# Side-chain choices in a minibinder for a DUF86 domain-containing protein

The target is a DUF86 domain-containing protein: MSPDDRWRLQHMIEAAESAQNFIAGRQRADLNGDRMLVFAIVRAIEIVGEAASKISEETRSAHGAIPWKAIIGMRNRLVHAYFDIDASVVWATVTEELPALLGQLQALVAGD

The starting binder has 63 residues: GLSPREEAQAITRGRAFIFVALLIVKRSGGKDPDARQLFREVMDEFREIIGSEIVDELYREAQ

The two are predicted to dock like this:
Amino acid sequence: MSPDDRWRLQHMIEAAESAQNFIAGRQRADLNGDRMLVFAIVRAIEIVGEAASKISEETRSAHGAIPWKAIIGMRNRLVHAYFDIDASVVWATVTEELPALLGQLQALVAGD
Amino acid sequence: GLSPREEAQAITRGRAFIFVALLIVKRSGGKDPDARQLFREVMDEFREIIGSEIVDELYREAQ
């Protein structure tokens, strides 16, 4: 894995961890009343998708158990929604998708 | 393929990604073609990773 791809994976991990930290101790309803929190989480998710989109095809092909297209689509979905942000989608992304992905990314960086 | 542990982890990821993709489809009452395409792509990608039978089960679970 190239040094650039390793840095991109690290950026994905750090952004996903940030989103986890932002949501820690929060409830779904908090996203309705805290616009700064929503923007911070959305930005973190955008970073995950953007970094994933720049990872080389060689690295993505070598790690096909990672759902690369779905991760990249996660960012595009959020950007395409353009400030009509559904709190339920944001919540599910941070509480369901990111935790399920984070361990796999961490193992990849550590084991390479 | 995948070891049993790797498969279990991939199923966990599949459950989460399919749930979110379906949530987006349901938000539009199924009428947003971009949401439907996203859902199809997520389903197809996970079919390659964990197989169609498991993915179909995860879809039934998410409904």

The site is largely helical. Binder helix 1 runs along target residues from Asp86 to Gln104, while helix 2 meets the region around target Pro67 and reaches Arg77. Below, residues numbered up to 63 belong to the binder, and higher numbers to the target.

None of these binders has been made or assayed, so all structures and outcomes are predictions. Each design is built on, and compared with, the best so far, called the template.

## 1. Glutamate 45 to arginine

Glu45, in helix 2, touches target Pro67 and Lys69 and hydrogen bonds to the backbone of Trp68, Lys69 and Ala70. Set against the template, the arginine variant is predicted to bind far worse. It has no reliable modelled placement. Arginine probably cannot replace a carboxylate that accepts hydrogen bonds from backbone amides.

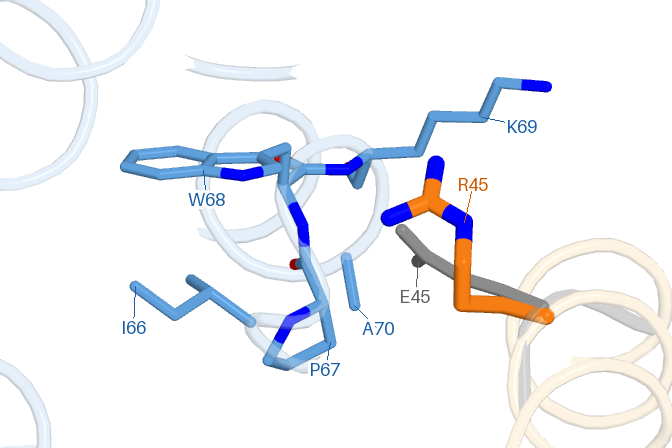
Glutamate 45 (gray) to arginine (orange), overlaid on the template's pose, with target Ile66 to Ala70 in blue. These views use one predicted model apiece and draw its polar contacts as dashes; some don't hold up in repeat predictions, and the text doesn't count them.

## 2. Phenylalanine 46 to tryptophan

Phe46, in helix 2, rests against target Pro67. The computed verdict on tryptophan is much poorer binding. No convincing complex emerges, perhaps because the larger ring does not fit beside the proline.

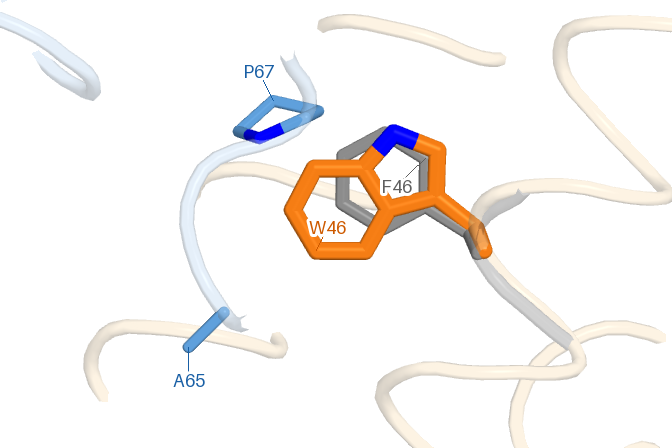
Phenylalanine 46 to tryptophan, overlaid on the template's pose, with target Ala65 and Pro67.

## 3. Phenylalanine 19 to tyrosine, isoleucine 49 to leucine

Phe19, in helix 1, touches target Ala92; Ile49, in helix 2, touches Ala65 and Pro67. In predicted binding, this variant is severely impaired. Its position on the target is uncertain, so contacts cannot show whether the added hydroxyl, the shifted branch or both are responsible.

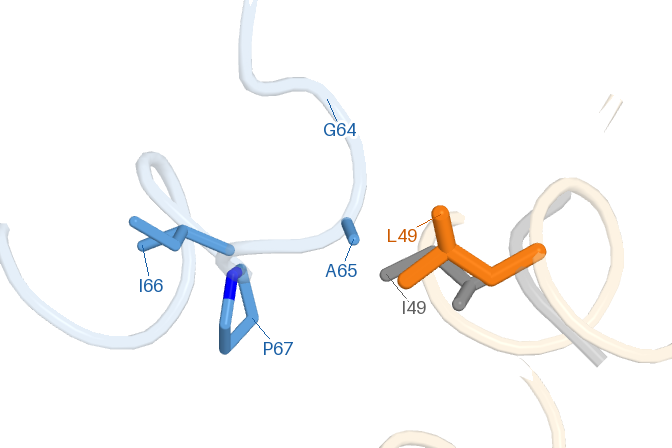
Isoleucine 49 to leucine, with target Gly64 to Pro67.

## 4. Valine 20 to isoleucine, arginine 27 to lysine

In helix 1, Val20 contacts target Ala92 and Glu97, and Arg27 forms a salt bridge with Asp86. Following these mutations, the complex is predicted to be less stable. Ile20 touches Met74, Ala92 and Thr93 but leaves Glu97. Lys27 touches Asp86 without a salt bridge, although binder Asp32 gains one with target Arg77. Either extra bulk at 20 or the lost pairing could contribute.

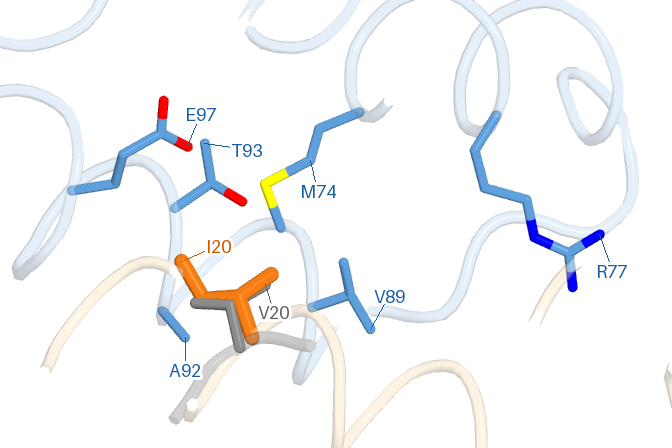
Valine 20 to isoleucine, with target Met74, Ala92, Thr93 and Glu97.

## 5. Arginine 13 to leucine, leucine 38 to tyrosine

Arg13, in helix 1, touches target Ala100 and hydrogen bonds to Gln104; Leu38, in helix 2, lies against Arg77. The binder bearing both mutations far outperforms the template in prediction and replaces it. Leu13 loses the hydrogen bond but adds nonpolar contact with Leu101. Tyr38 lies against Gly73 and Arg77 and hydrogen bonds to Arg77 and the Ala70 backbone, which a leucine side chain cannot do. Either mutation or both may supply the gain.

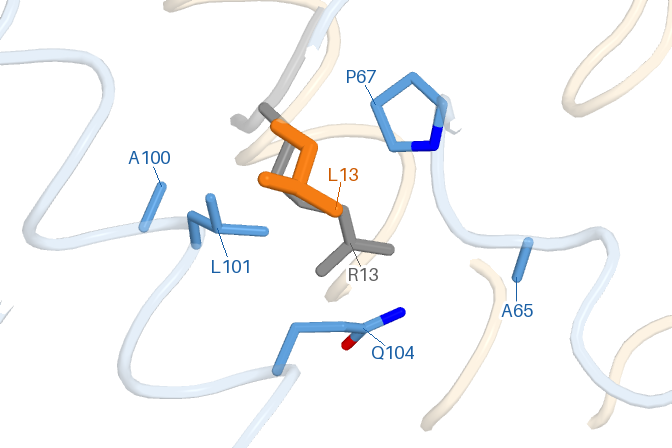
Arginine 13 to leucine, with target Ala100, Leu101 and Gln104.

## 6. Arginine 5 to histidine, valine 20 to aspartate

Arg5, in helix 1, makes no lasting target contact, whereas Val20 meets Ala92 and Glu97. The pair appears to impair modelled binding greatly. No dependable pose results. A likely cause is aspartate's negative charge in a packed position beside target Glu97.

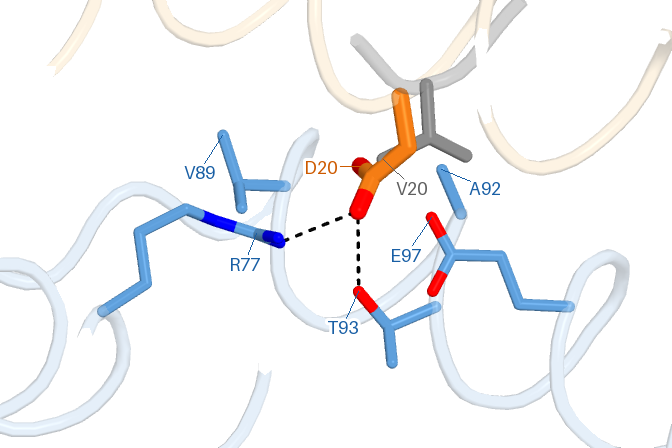
Valine 20 to aspartate, with target Arg77, Ala92 and Glu97.

## 7. Phenylalanine 19 to arginine

In this template, Phe19 leans on target Glu96. When the arginine variant is compared with it, predicted binding is indistinguishable, and Phe19 stays. Arg19 adds a salt bridge to Glu96, whose benefit may be offset by the cost of stripping water from the charges.

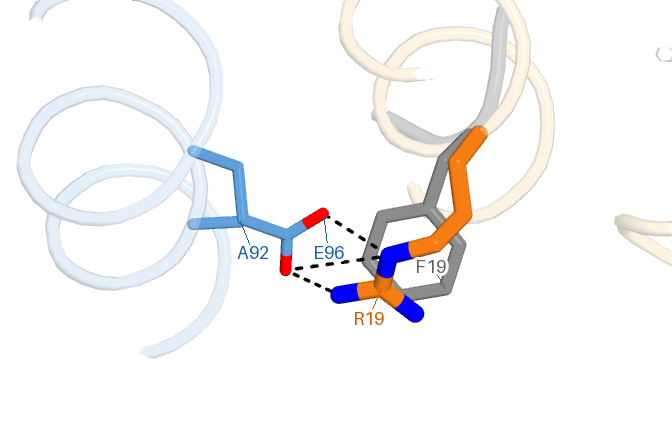
Phenylalanine 19 to arginine, with target Ala92 and Glu96.

## 8. Leucine 2 to valine, leucine 13 to lysine

Leu2, in a loop, touches target Ala65; Leu13 touches Ala100, Leu101 and Gln104. The net prediction is much poorer binding. Val2 loses steady contact, and binder Gln9 leaves Gln104. Lys13 hydrogen bonds to Gln104 but brings a charge near nonpolar Pro67, Ala100 and Leu101. Both the lost packing and the charge may be costly.

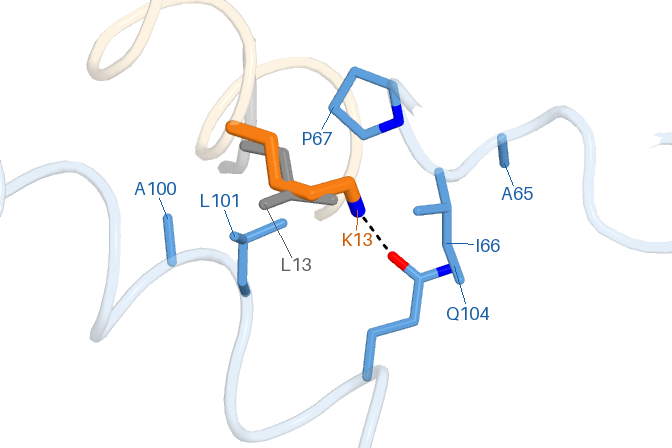
Leucine 13 to lysine, with target Pro67, Ala100, Leu101 and Gln104.

## 9. Isoleucine 24 to methionine, arginine 27 to tyrosine

Ile24, in helix 1, contacts target Arg77 and Val89; Arg27 touches Val89 and pairs with Asp86. As for computed binding, the variant is impaired. Met24 additionally reaches Leu78, while Tyr27 shifts to Asp84 and Ile85, hydrogen bonding to the Asp84 backbone. These gains may not repay the loss of the Asp86 interaction or the cost of ordering a flexible methionine.

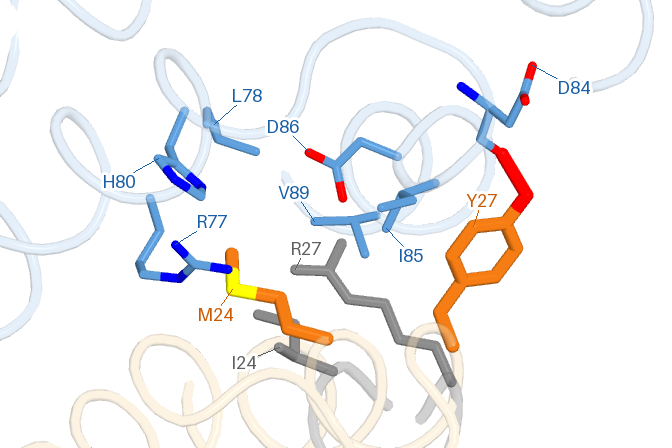
Isoleucine 24 to methionine and arginine 27 to tyrosine, with target Arg77, Leu78, Asp84, Asp86 and Val89.

## 10. Arginine 27 to alanine, aspartate 32 to threonine

Arg27 pairs with target Asp86 and touches Val89; the loop residue Asp32 has no consistent target contact. After these mutations, the modelled complex is far less stable. The binder cannot be placed with confidence. Alanine cannot bond to the Asp86 carboxylate, although a disturbed binder loop might also matter.

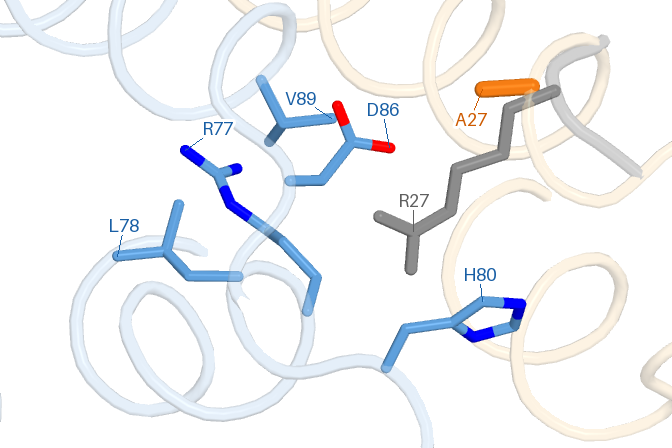
Arginine 27 to alanine, overlaid on the template's pose, with target Asp86 and Val89.

## 11. Arginine 27 to lysine

Arg27, the partner of target Asp86 and Val89, now changes alone. The binder bearing lysine is predicted to perform like the template, which is retained. Lys27 loses Val89 but keeps the salt bridge. This points toward Ile20 as the liability in design 4, though that template differs.

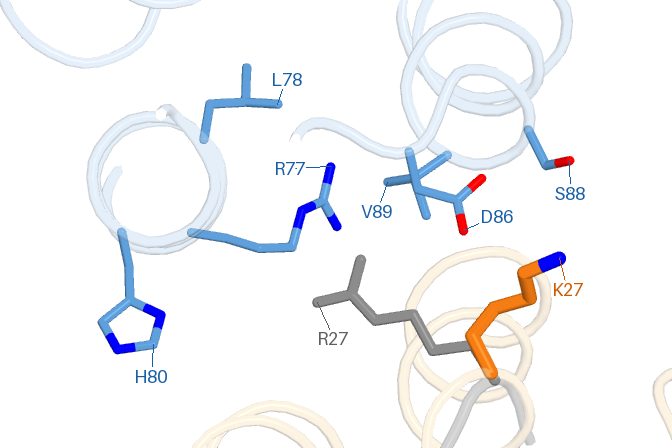
Arginine 27 to lysine, with target Asp86, Ser88 and Val89.

## 12. Isoleucine 24 to alanine

Ile24 sits against target Arg77 and Val89. Alanine appears to improve predicted binding and joins the template. Ala24 still touches Val89, and new contacts form elsewhere: binder Val20 with Thr93, Arg27 with Ser88, and Tyr38 with Ala70. The smaller side chain may let the binder settle closer.

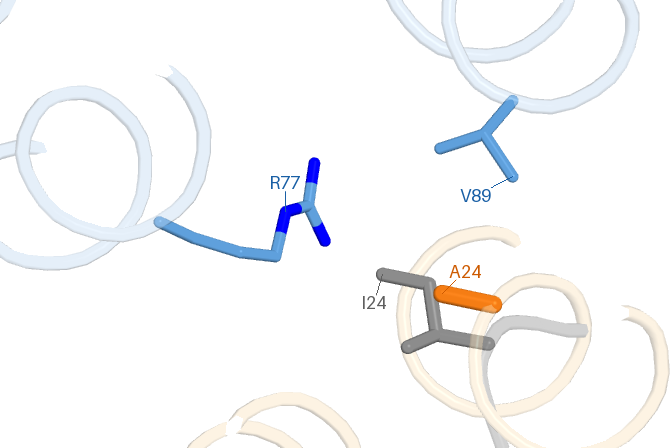
Isoleucine 24 to alanine, with target Arg77 and Val89.

## 13. Leucine 13 to threonine

Leu13 contacts target Ala100, Leu101 and Gln104. Set against the template, the threonine variant shows superior predicted binding and is carried forward. Thr13 touches Pro67 and hydrogen bonds to Gln104 and the Ala100 backbone, while binder Gln9 bonds to the Gly103 backbone. These polar interactions plausibly outweigh some lost packing, including that with Leu101.

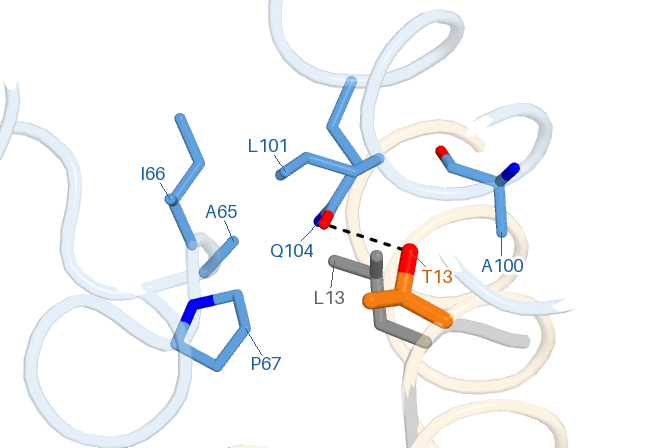
Leucine 13 to threonine, with target Pro67, Ala100, Leu101 and Gln104.

## 14. Threonine 12 to isoleucine

Thr12, in helix 1, only grazes target Ala100. The computed verdict on isoleucine is essentially unaffected binding, so Thr12 stays. Ile12 makes fuller contact with Ala100, but binder Gln9 loses its bond to Gly103, and the effects may cancel.

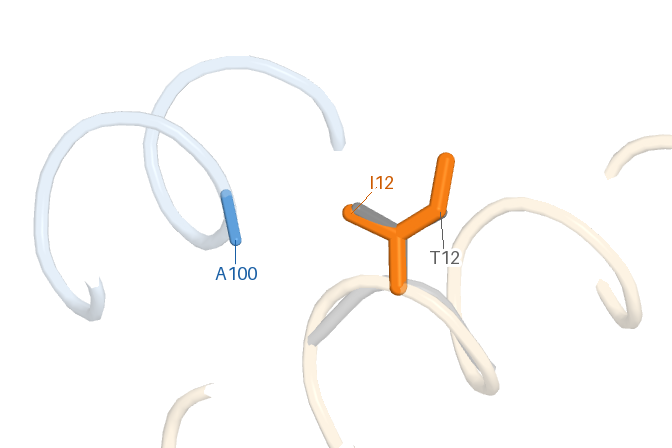
Threonine 12 to isoleucine, with target Ala100.

## 15. Arginine 27 to glutamine

Arg27 now touches target Ser88 as well as pairing with Asp86. In predicted binding, the glutamine variant is about unchanged, and the template stands. Gln27 hydrogen bonds to Asp86, suggesting that a neutral donor can substitute for a positive charge.

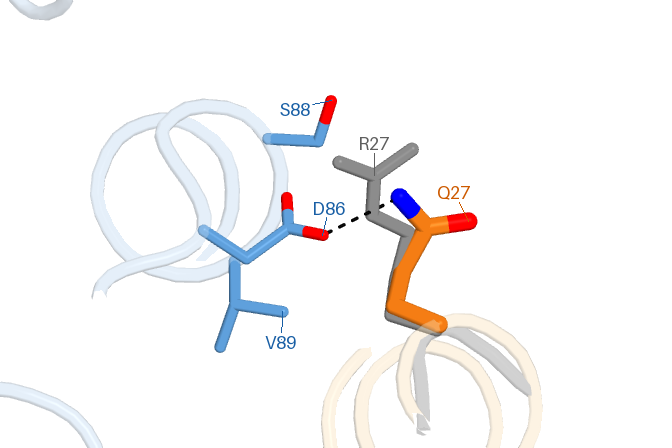
Arginine 27 to glutamine, with target Asp86, Ser88 and Val89.

## 16. Glutamine 9 to threonine, glutamate 45 to tyrosine

Gln9, in helix 1, touches target Gln104 and bonds to the Gly103 backbone; Glu45 holds the backbone from Trp68 to Ala70. Following both mutations, the complex is expected to be less stable. Thr9 merely brushes Gln104, Tyr45 bonds instead to the backbone of Gly64 and Ile66, and binder Thr13 loses its bond to Ala100. The new bonds seem an inadequate exchange, though neither mutation is isolated.

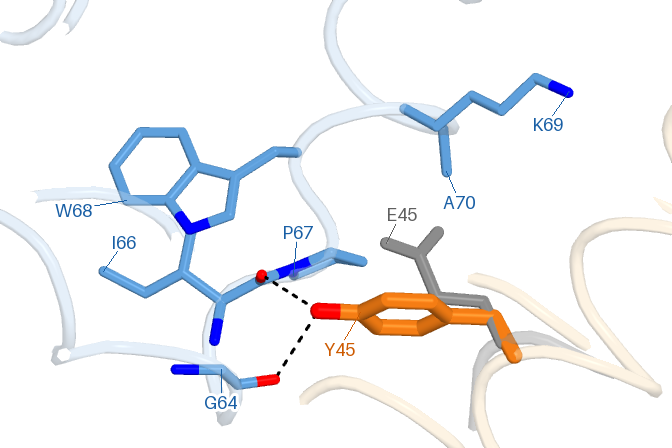
Glutamate 45 to tyrosine, with target Gly64 and Ile66 to Ala70.

## 17. Arginine 27 to lysine on the current template

Arg27, touching target Asp86 and Ser88, changes with Thr13 and Ala24 in place. The binder bearing lysine performs like the template in prediction, and arginine stays. Lys27 leaves Ser88 but preserves the Asp86 salt bridge, apparently the more important contact.

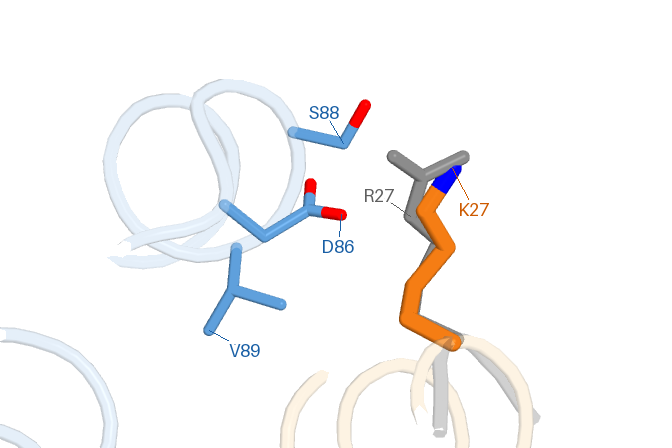
Arginine 27 to lysine, beside target Asp86, Ser88 and Val89.

## What this target wants from a binder

Design 13 is the best overall, carrying Thr13, Ala24 and Tyr38, and is predicted to bind far better than the start.

Its sequence is: GLSPREEAQAITTGRAFIFVALLAVKRSGGKDPDARQYFREVMDEFREIIGSEIVDELYREAQ

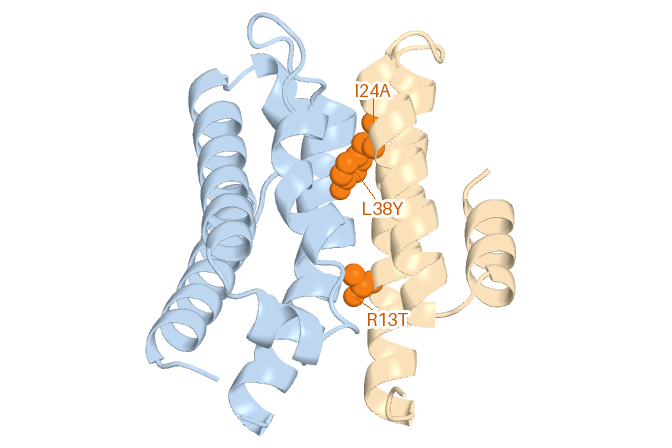
The final complex, with the target pale blue, the binder pale orange and side chains that differ from the start as orange spheres.

On binder helix 2, the predictions favor a carboxylate at 45 facing the target backbone from Trp68 to Ala70, with nonpolar Phe46 and Ile49 against Pro67. Tyrosine at 38 offers both packing and a backbone hydrogen bond, although its contribution is never isolated.

On helix 1, they favor a short hydrogen-bonding side chain at 13, compact nonpolar valine at 20, a small residue at 24, and a donor for target Asp86 at 27, whether arginine, lysine or glutamine. Ala16, Phe17 and Leu23 also line the interface but are never varied. Position 12 tolerates isoleucine, and 19 tolerates arginine.

The predictions disfavor arginine at 45 and tryptophan at 46. Paired mutations also argue, less certainly, against aspartate or extra bulk at 20, long cationic side chains at 13, and giving up the contact with Asp86.